Client: My nanobody covers a patch of a bacterial thioredoxin family protein made up of a strand, a loop and a helix.

The target sequence is: MSIFNLKKEKSTEKKSTGENVSENINKSNSTSCLSIKILGSGCDKCDDLKNNTDEAIKELNINATVEHVEDLVEIVKYGVMSSPALVVNEKVVSLGRVLKKQEVEEILKKYI

The starting binder is: EVQLVESGGGLVQAGGSLRLSCVASGISIANGHLAWYRQPPGNERDWVATIDELMILYADSVKGRFTVSRDNAKNTLYLQMNSLEPEDTATYYCWDDDNEIWGQGTLVTVSS

Structure prediction before any mutation:
Amino acid sequence: MSIFNLKKEKSTEKKSTGENVSENINKSNSTSCLSIKILGSGCDKCDDLKNNTDEAIKELNINATVEHVEDLVEIVKYGVMSSPALVVNEKVVSLGRVLKKQEVEEILKKYI
Amino acid sequence: EVQLVESGGGLVQAGGSLRLSCVASGISIANGHLAWYRQPPGNERDWVATIDELMILYADSVKGRFTVSRDNAKNTLYLQMNSLEPEDTATYYCWDDDNEIWGQGTLVTVSS
């Protein structure tokens, strides 16, 4: 019946690790790493968005991984119909346009 | 023909408020990617705020004082500016990113 049974937690997936790293999060934010993806294939607008995103990351001095996803099969998994798209922590935050550095900065600040 | 026409600028004392309008013709601004920019005298054009279907973003310098909105029925973008400071003195422009069109600008002068 309910396949979205995530609300309860009770399952101890004998997780072998991972959690001990998380509690060492101090004010440095060095363990908080954003996952950023630029979705789009073979386009100058995709390159521009990636450059603006890289500049925003540098200016904010944040930990982030940036991946330019060009594989159409992978792109379709995000359900986007326009490129370039910007994805932060698996959420699509922009579709079909090139965000300027300052716009990307304000978006990323919401995650840090 | 596609046009963006700003209005509502003028002279106001510090602490005052103004509401700028940007009326679009020849295009619909519904669900569009629209922005306000400003150019202080003798300086570069600076980003102020952005609105689209997914987000509303503000530059740090105007957060909490400026509010962007749009009225699709009137095909108009607004910028409500409160608590104005002399540093807000500039020519304000609206920008339609989808069509790459600037308005002609409206001058806002804030006297101390």

What holds them together?

Consultant: Numbering each chain sequentially, rather than by an antibody scheme, the binder's CDR2 lies against target V93, S94, E103, E106 and I107. CDR1 and CDR3 reach target R97 in the loop, while the framework meets the helix. All structures and outcomes here are computed, with no laboratory measurement behind them.

Client: Binder L54, in CDR2, touches target V93 and S94. What happens to binding with L54M?

Consultant: It is predicted to rise, so this change stays. Methionine also reaches target V92 and L95, probably because its longer, flexible chain can follow the strand.

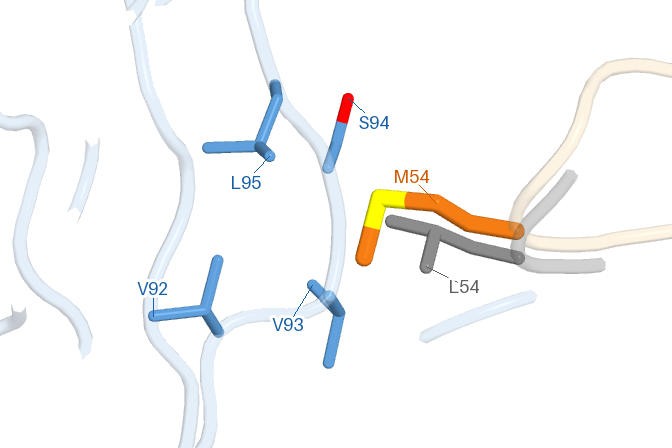
L54M beside target V92 to L95, with the old side chain gray, the new one orange and target residues blue. Here and below, any dashes link polar atoms that lie close in one sampled model; the text goes by what most predictions agree on, which may be fewer bonds.

Client: Binder H33, in CDR1, rests against target R97, and M54 lines the strand. How does H33Q with M54R compare with the best design so far?

Consultant: It falls far short in predicted affinity, with no reliable placement on the target. Arginine may suit the largely nonpolar strand poorly, but either change could be responsible.

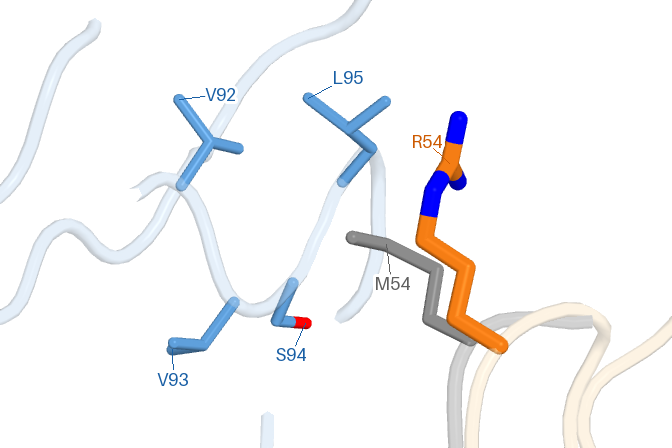
M54R laid onto the earlier pose, near target V92 to L95.

Client: Binder M55, in CDR2, touches target I107. Does M55F weaken binding?

Consultant: No, the prediction is stronger binding, and F55 is kept. It still meets I107, and binder D52 gains a salt bridge to target R97. The rigid nonpolar ring may seat CDR2 better.

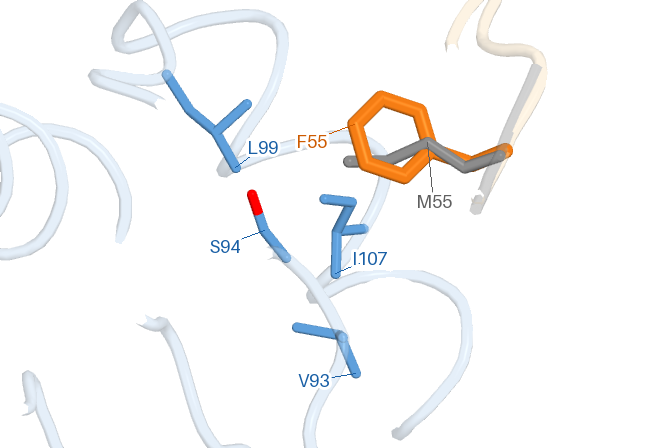
M55F with target V93, S94, L99 and I107.

Client: Binder H33 now contacts target R97 and hydrogen-bonds to E103, while F55 touches I107. Is H33Q with F55M an improvement?

Consultant: No, it is a large predicted step backward. Q33 keeps R97 but loses the E103 bond, and M55 touches target L99 and I107. The lost bond may matter, though the earlier gain at 55 is undone too.

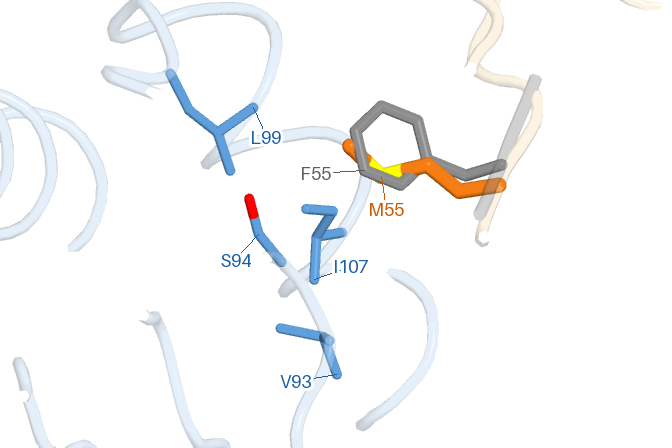
F55M with target V93, S94, L99 and I107.

Client: Binder M54 lies along target V93, S94 and L95. Would M54A bind less well?

Consultant: Yes, much less well in the model. Alanine only grazes V93 and seems too short to cover the strand.

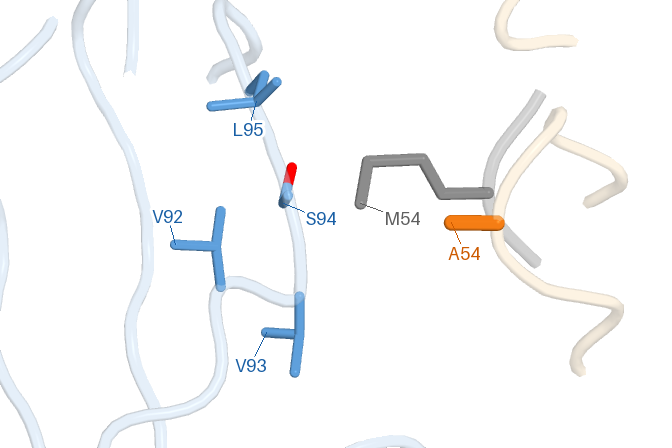
M54A beside target V92 to L95.

Client: Binder H33 meets target R97 and E103, and D98 in CDR3 forms a salt bridge with R97. What happens with H33Y plus D98E?

Consultant: Binding is expected to go up, and both changes carry forward. Y33 lies against target R97, L99 and E103, keeping the hydrogen bond, while E98 makes no lasting contact. Binder D52 now presses against R97, and F55 trades target I107 for S94. Tyrosine's wider coverage is a plausible cause, but this candidate cannot separate the two changes.

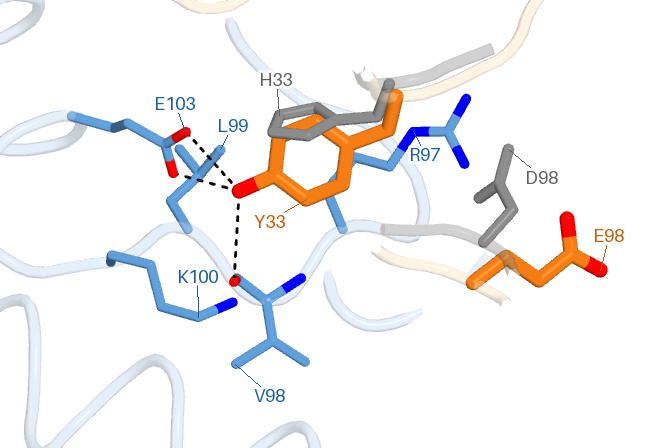
H33Y and D98E with target R97 to K100 and E103.

Client: Binder Y33 spans target R97, L99 and E103, while Y58 in CDR2 brushes E106. How does Y33K with Y58H compare?

Consultant: Its predicted affinity falls short of the best design so far. K33 touches R97 and L99 and forms a salt bridge with E103, H58 still just brushes E106, and binder D52 loses its snug contact with R97. Lysine may replace the ring imperfectly, though H58 could contribute.

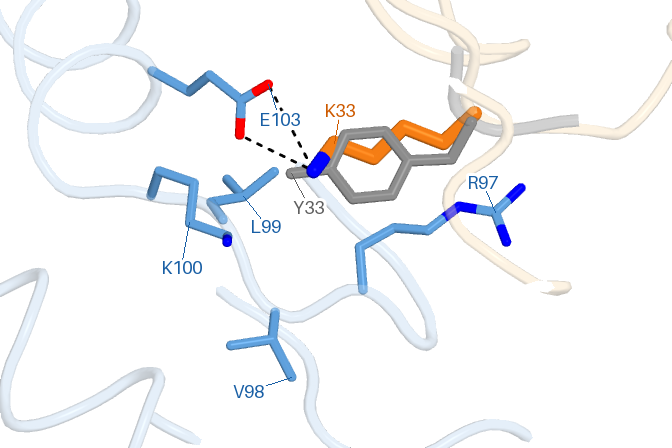
Y33K with target R97 to K100 and E103.

Client: Binder F55 now touches target S94 and L99, and Y33 spans R97, L99 and E103. Does Y33Q with F55Y weaken binding?

Consultant: Yes, greatly, by prediction. The model finds no dependable pose, so contacts cannot tell us which change is responsible.

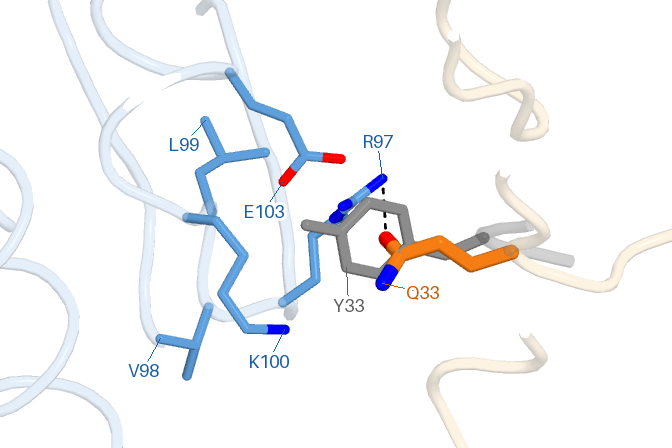
Y33Q with target R97 to K100 and E103.

Client: Is F55Y alone, at that contact with target S94 and L99, an improvement?

Consultant: No, it is a major computed setback. Y55 only skims target V93, S94 and R97, and binder Y33, D52 and M54 each lose a contact. The added hydroxyl probably fits badly in this mostly nonpolar spot.

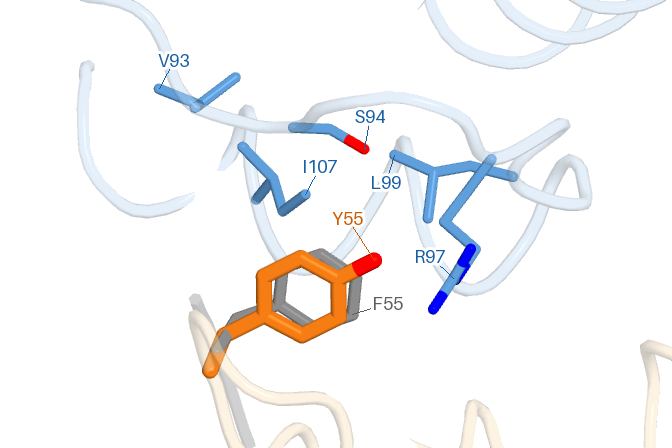
F55Y with target V93, S94, R97, L99 and I107.

Client: Would Y33Q alone, replacing the ring against target R97, L99 and E103, bind less well?

Consultant: Yes, far less well, the model suggests, and no convincing pose emerges. Glutamine can hydrogen-bond but lacks the broad face that seems useful here.

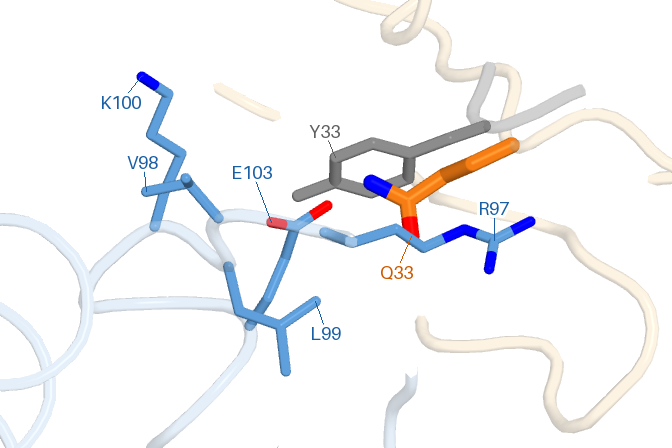
Y33Q with target R97 to K100 and E103.

Client: Binder T50, in CDR2, touches and hydrogen-bonds to target E103. What happens with T50L?

Consultant: Predicted binding drops steeply, with no reliable placement. Leucine cannot make that bond and likely crowds the charged glutamate.

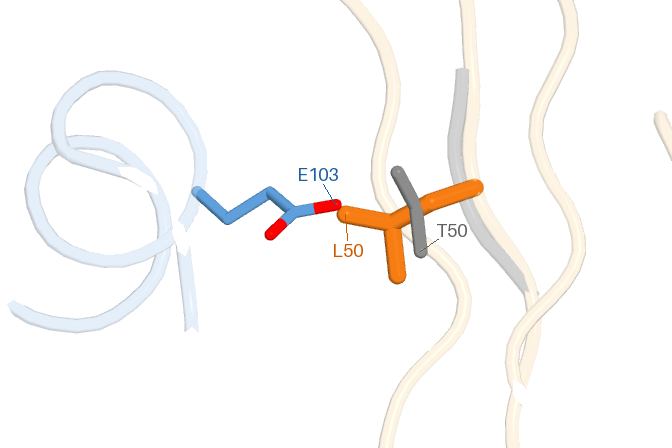
T50L laid onto the earlier pose, near target E103.

Client: How does Y33W compare, given tyrosine's contacts with target R97, L99 and E103?

Consultant: It ranks far below the best design so far in modelled affinity, and its position is uncertain. Aromaticity is apparently not enough: tryptophan is bulkier and places its hydrogen-bond donor differently.

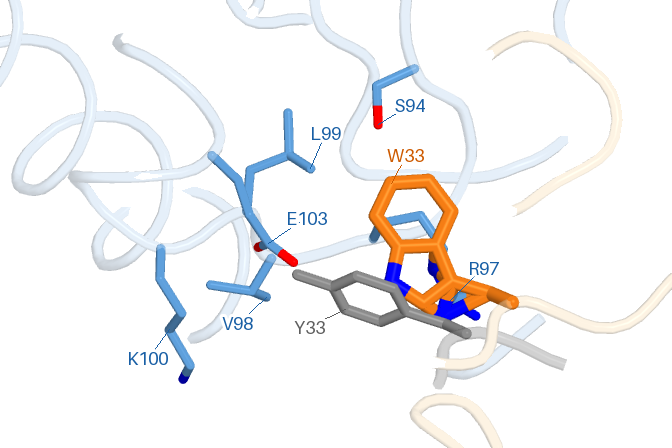
Y33W with target S94, R97 to K100 and E103.

Client: Does Y33N, at those same contacts, make a weaker binder?

Consultant: Yes, a much weaker one is predicted. N33 touches only target R97, which loses its backbone hydrogen bond with binder N31 and its close contact with D52. Asparagine looks too short to bridge loop and helix.

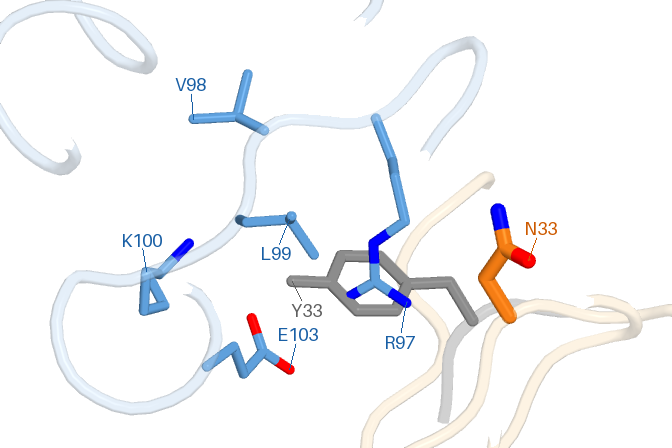
Y33N with target R97 to K100 and E103.

Client: Binder F55 touches target S94 and L99, and Y58 grazes E106. Is F55H with Y58F an improvement?

Consultant: No, it is a big step back in the predictions. H55 hydrogen-bonds to the backbone of target V93 and touches V93 and I107, while F58 still grazes E106. Binder N31 loses its bond with R97, and M54 loses V92. A polar ring may shift CDR2 unfavorably, but neither change is isolated.

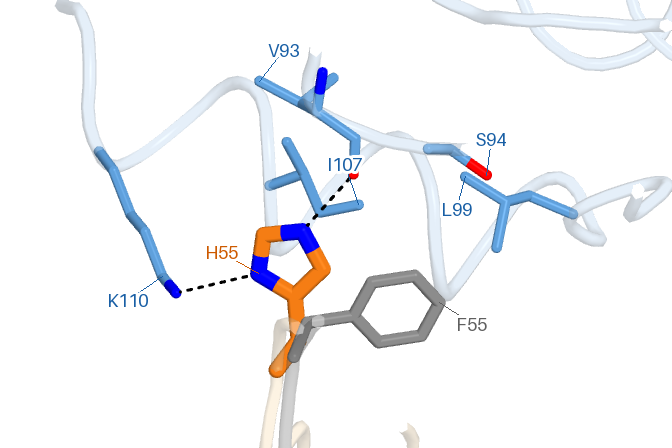
F55H with target V93, S94, L99, I107 and K110.

Client: Would Y33S, again replacing the ring against target R97, L99 and E103, bind less well?

Consultant: Yes, it is expected to bind far less well. The binder shifts, with S33 touching and hydrogen-bonding to R97. Binder F55 gains target I107 and binder D97 pairs with R97, but N31 and D52 lose contacts there. The new contacts seemingly cannot replace tyrosine's reach to L99 and E103.

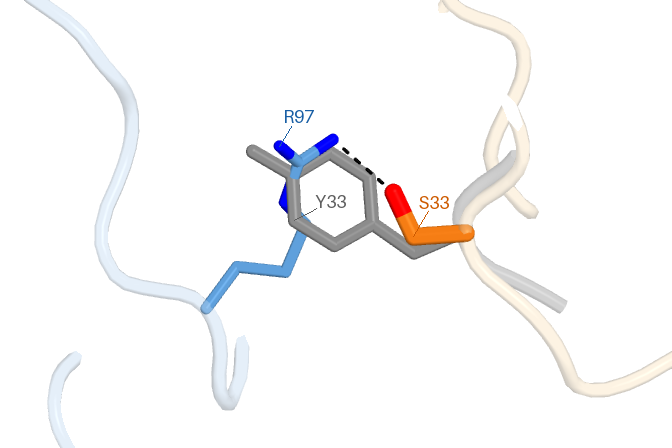
Y33S near target R97, with the old binder laid onto the new pose.

Client: Binder L57, in CDR2, sits against target E103, E106 and I107. What happens with L57Y?

Consultant: Binding likely falls sharply, and the model cannot place this candidate with confidence. Tyrosine may be too large to fit against the helix.

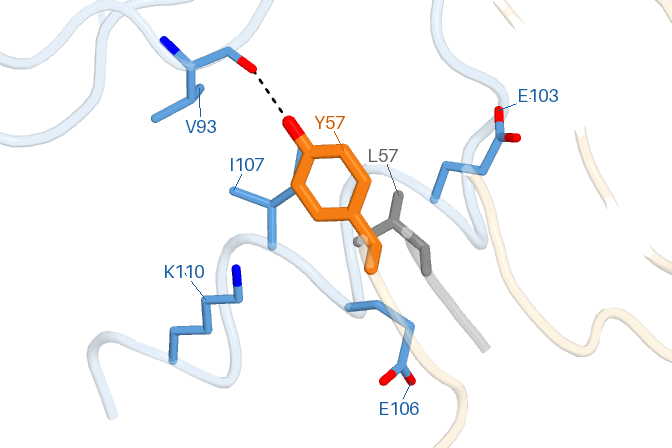
L57Y with target V93, E103, E106, I107 and K110.

Client: Binder D52, in CDR2, presses against target R97 and forms a salt bridge with it. How does D52L compare?

Consultant: It trails by a wide margin in predicted affinity. L52 touches target L99 instead, and binder F55 gains V93 and K110, but M54 loses V92, S94 and L95. Removing the charge pair probably unsettles CDR2.

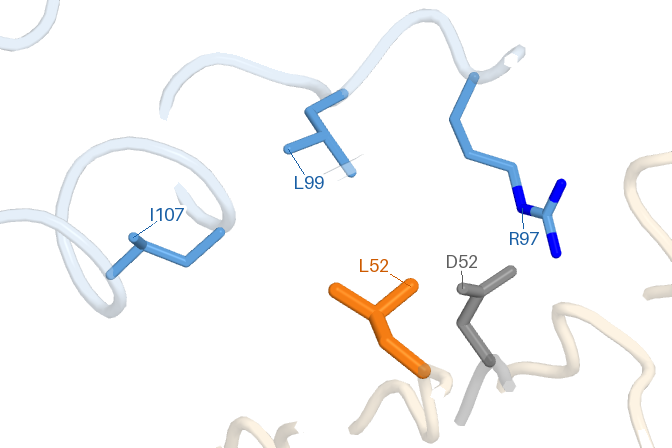
D52L with target R97, L99 and I107.

Client: Does L57S, replacing the leucine against target E103, E106 and I107, weaken binding?

Consultant: Yes, markedly in the model, leaving no trustworthy pose. Serine is probably too small and polar to cover the helix. With tyrosine also faring badly, the site seems to favor a medium-sized nonpolar side chain.

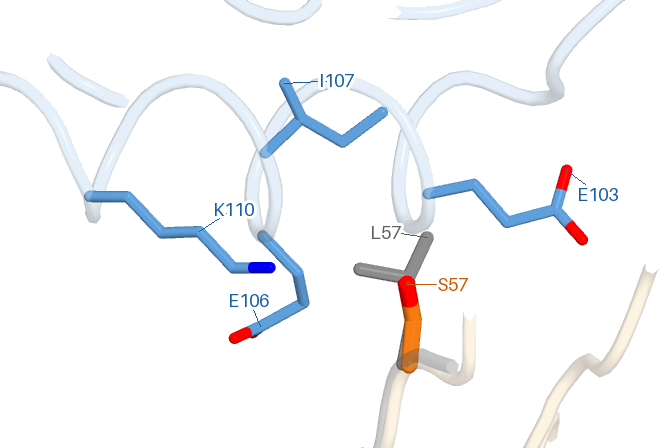
L57S laid onto the earlier pose, near target E103, E106, I107 and K110.

Client: Which design is best overall?

Consultant: The one carrying H33Y, L54M, M55F and D98E. It is predicted to bind far better than the start, with a confidently modelled interface.

Its sequence is: EVQLVESGGGLVQAGGSLRLSCVASGISIANGYLAWYRQPPGNERDWVATIDEMFILYADSVKGRFTVSRDNAKNTLYLQMNSLEPEDTATYYCWDDENEIWGQGTLVTVSS

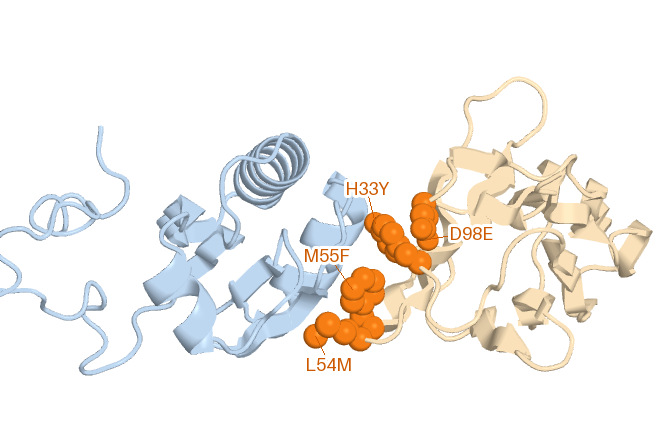
The final complex, with the target pale blue, the binder pale orange and side chains that differ from the start as orange spheres.

Client: What does this target want from a binder?

Consultant: The predictions favor nonpolar coverage supported by well-placed polar partners. Binder position 54 suits a long, flexible methionine along target V92 to L95, position 55 a phenylalanine against S94 and L99, and position 57 a leucine against the helix. Tyrosine at 33 links target R97, L99 and E103, backed by T50's hydrogen bond to E103 and D52's salt bridge to R97.

Binder W47 also lies on the helix, N31 bonds with target R97, and binder D60, K63 and D97 pair with target K109, E106 and K100 respectively, though no candidate changes those positions. E98 has no demonstrated role.

The predictions argue against shrinking 33, 54 or 57, adding bulk at 33 or 57, putting a polar ring at 55, and replacing the polar partners at 50 and 52 with leucine.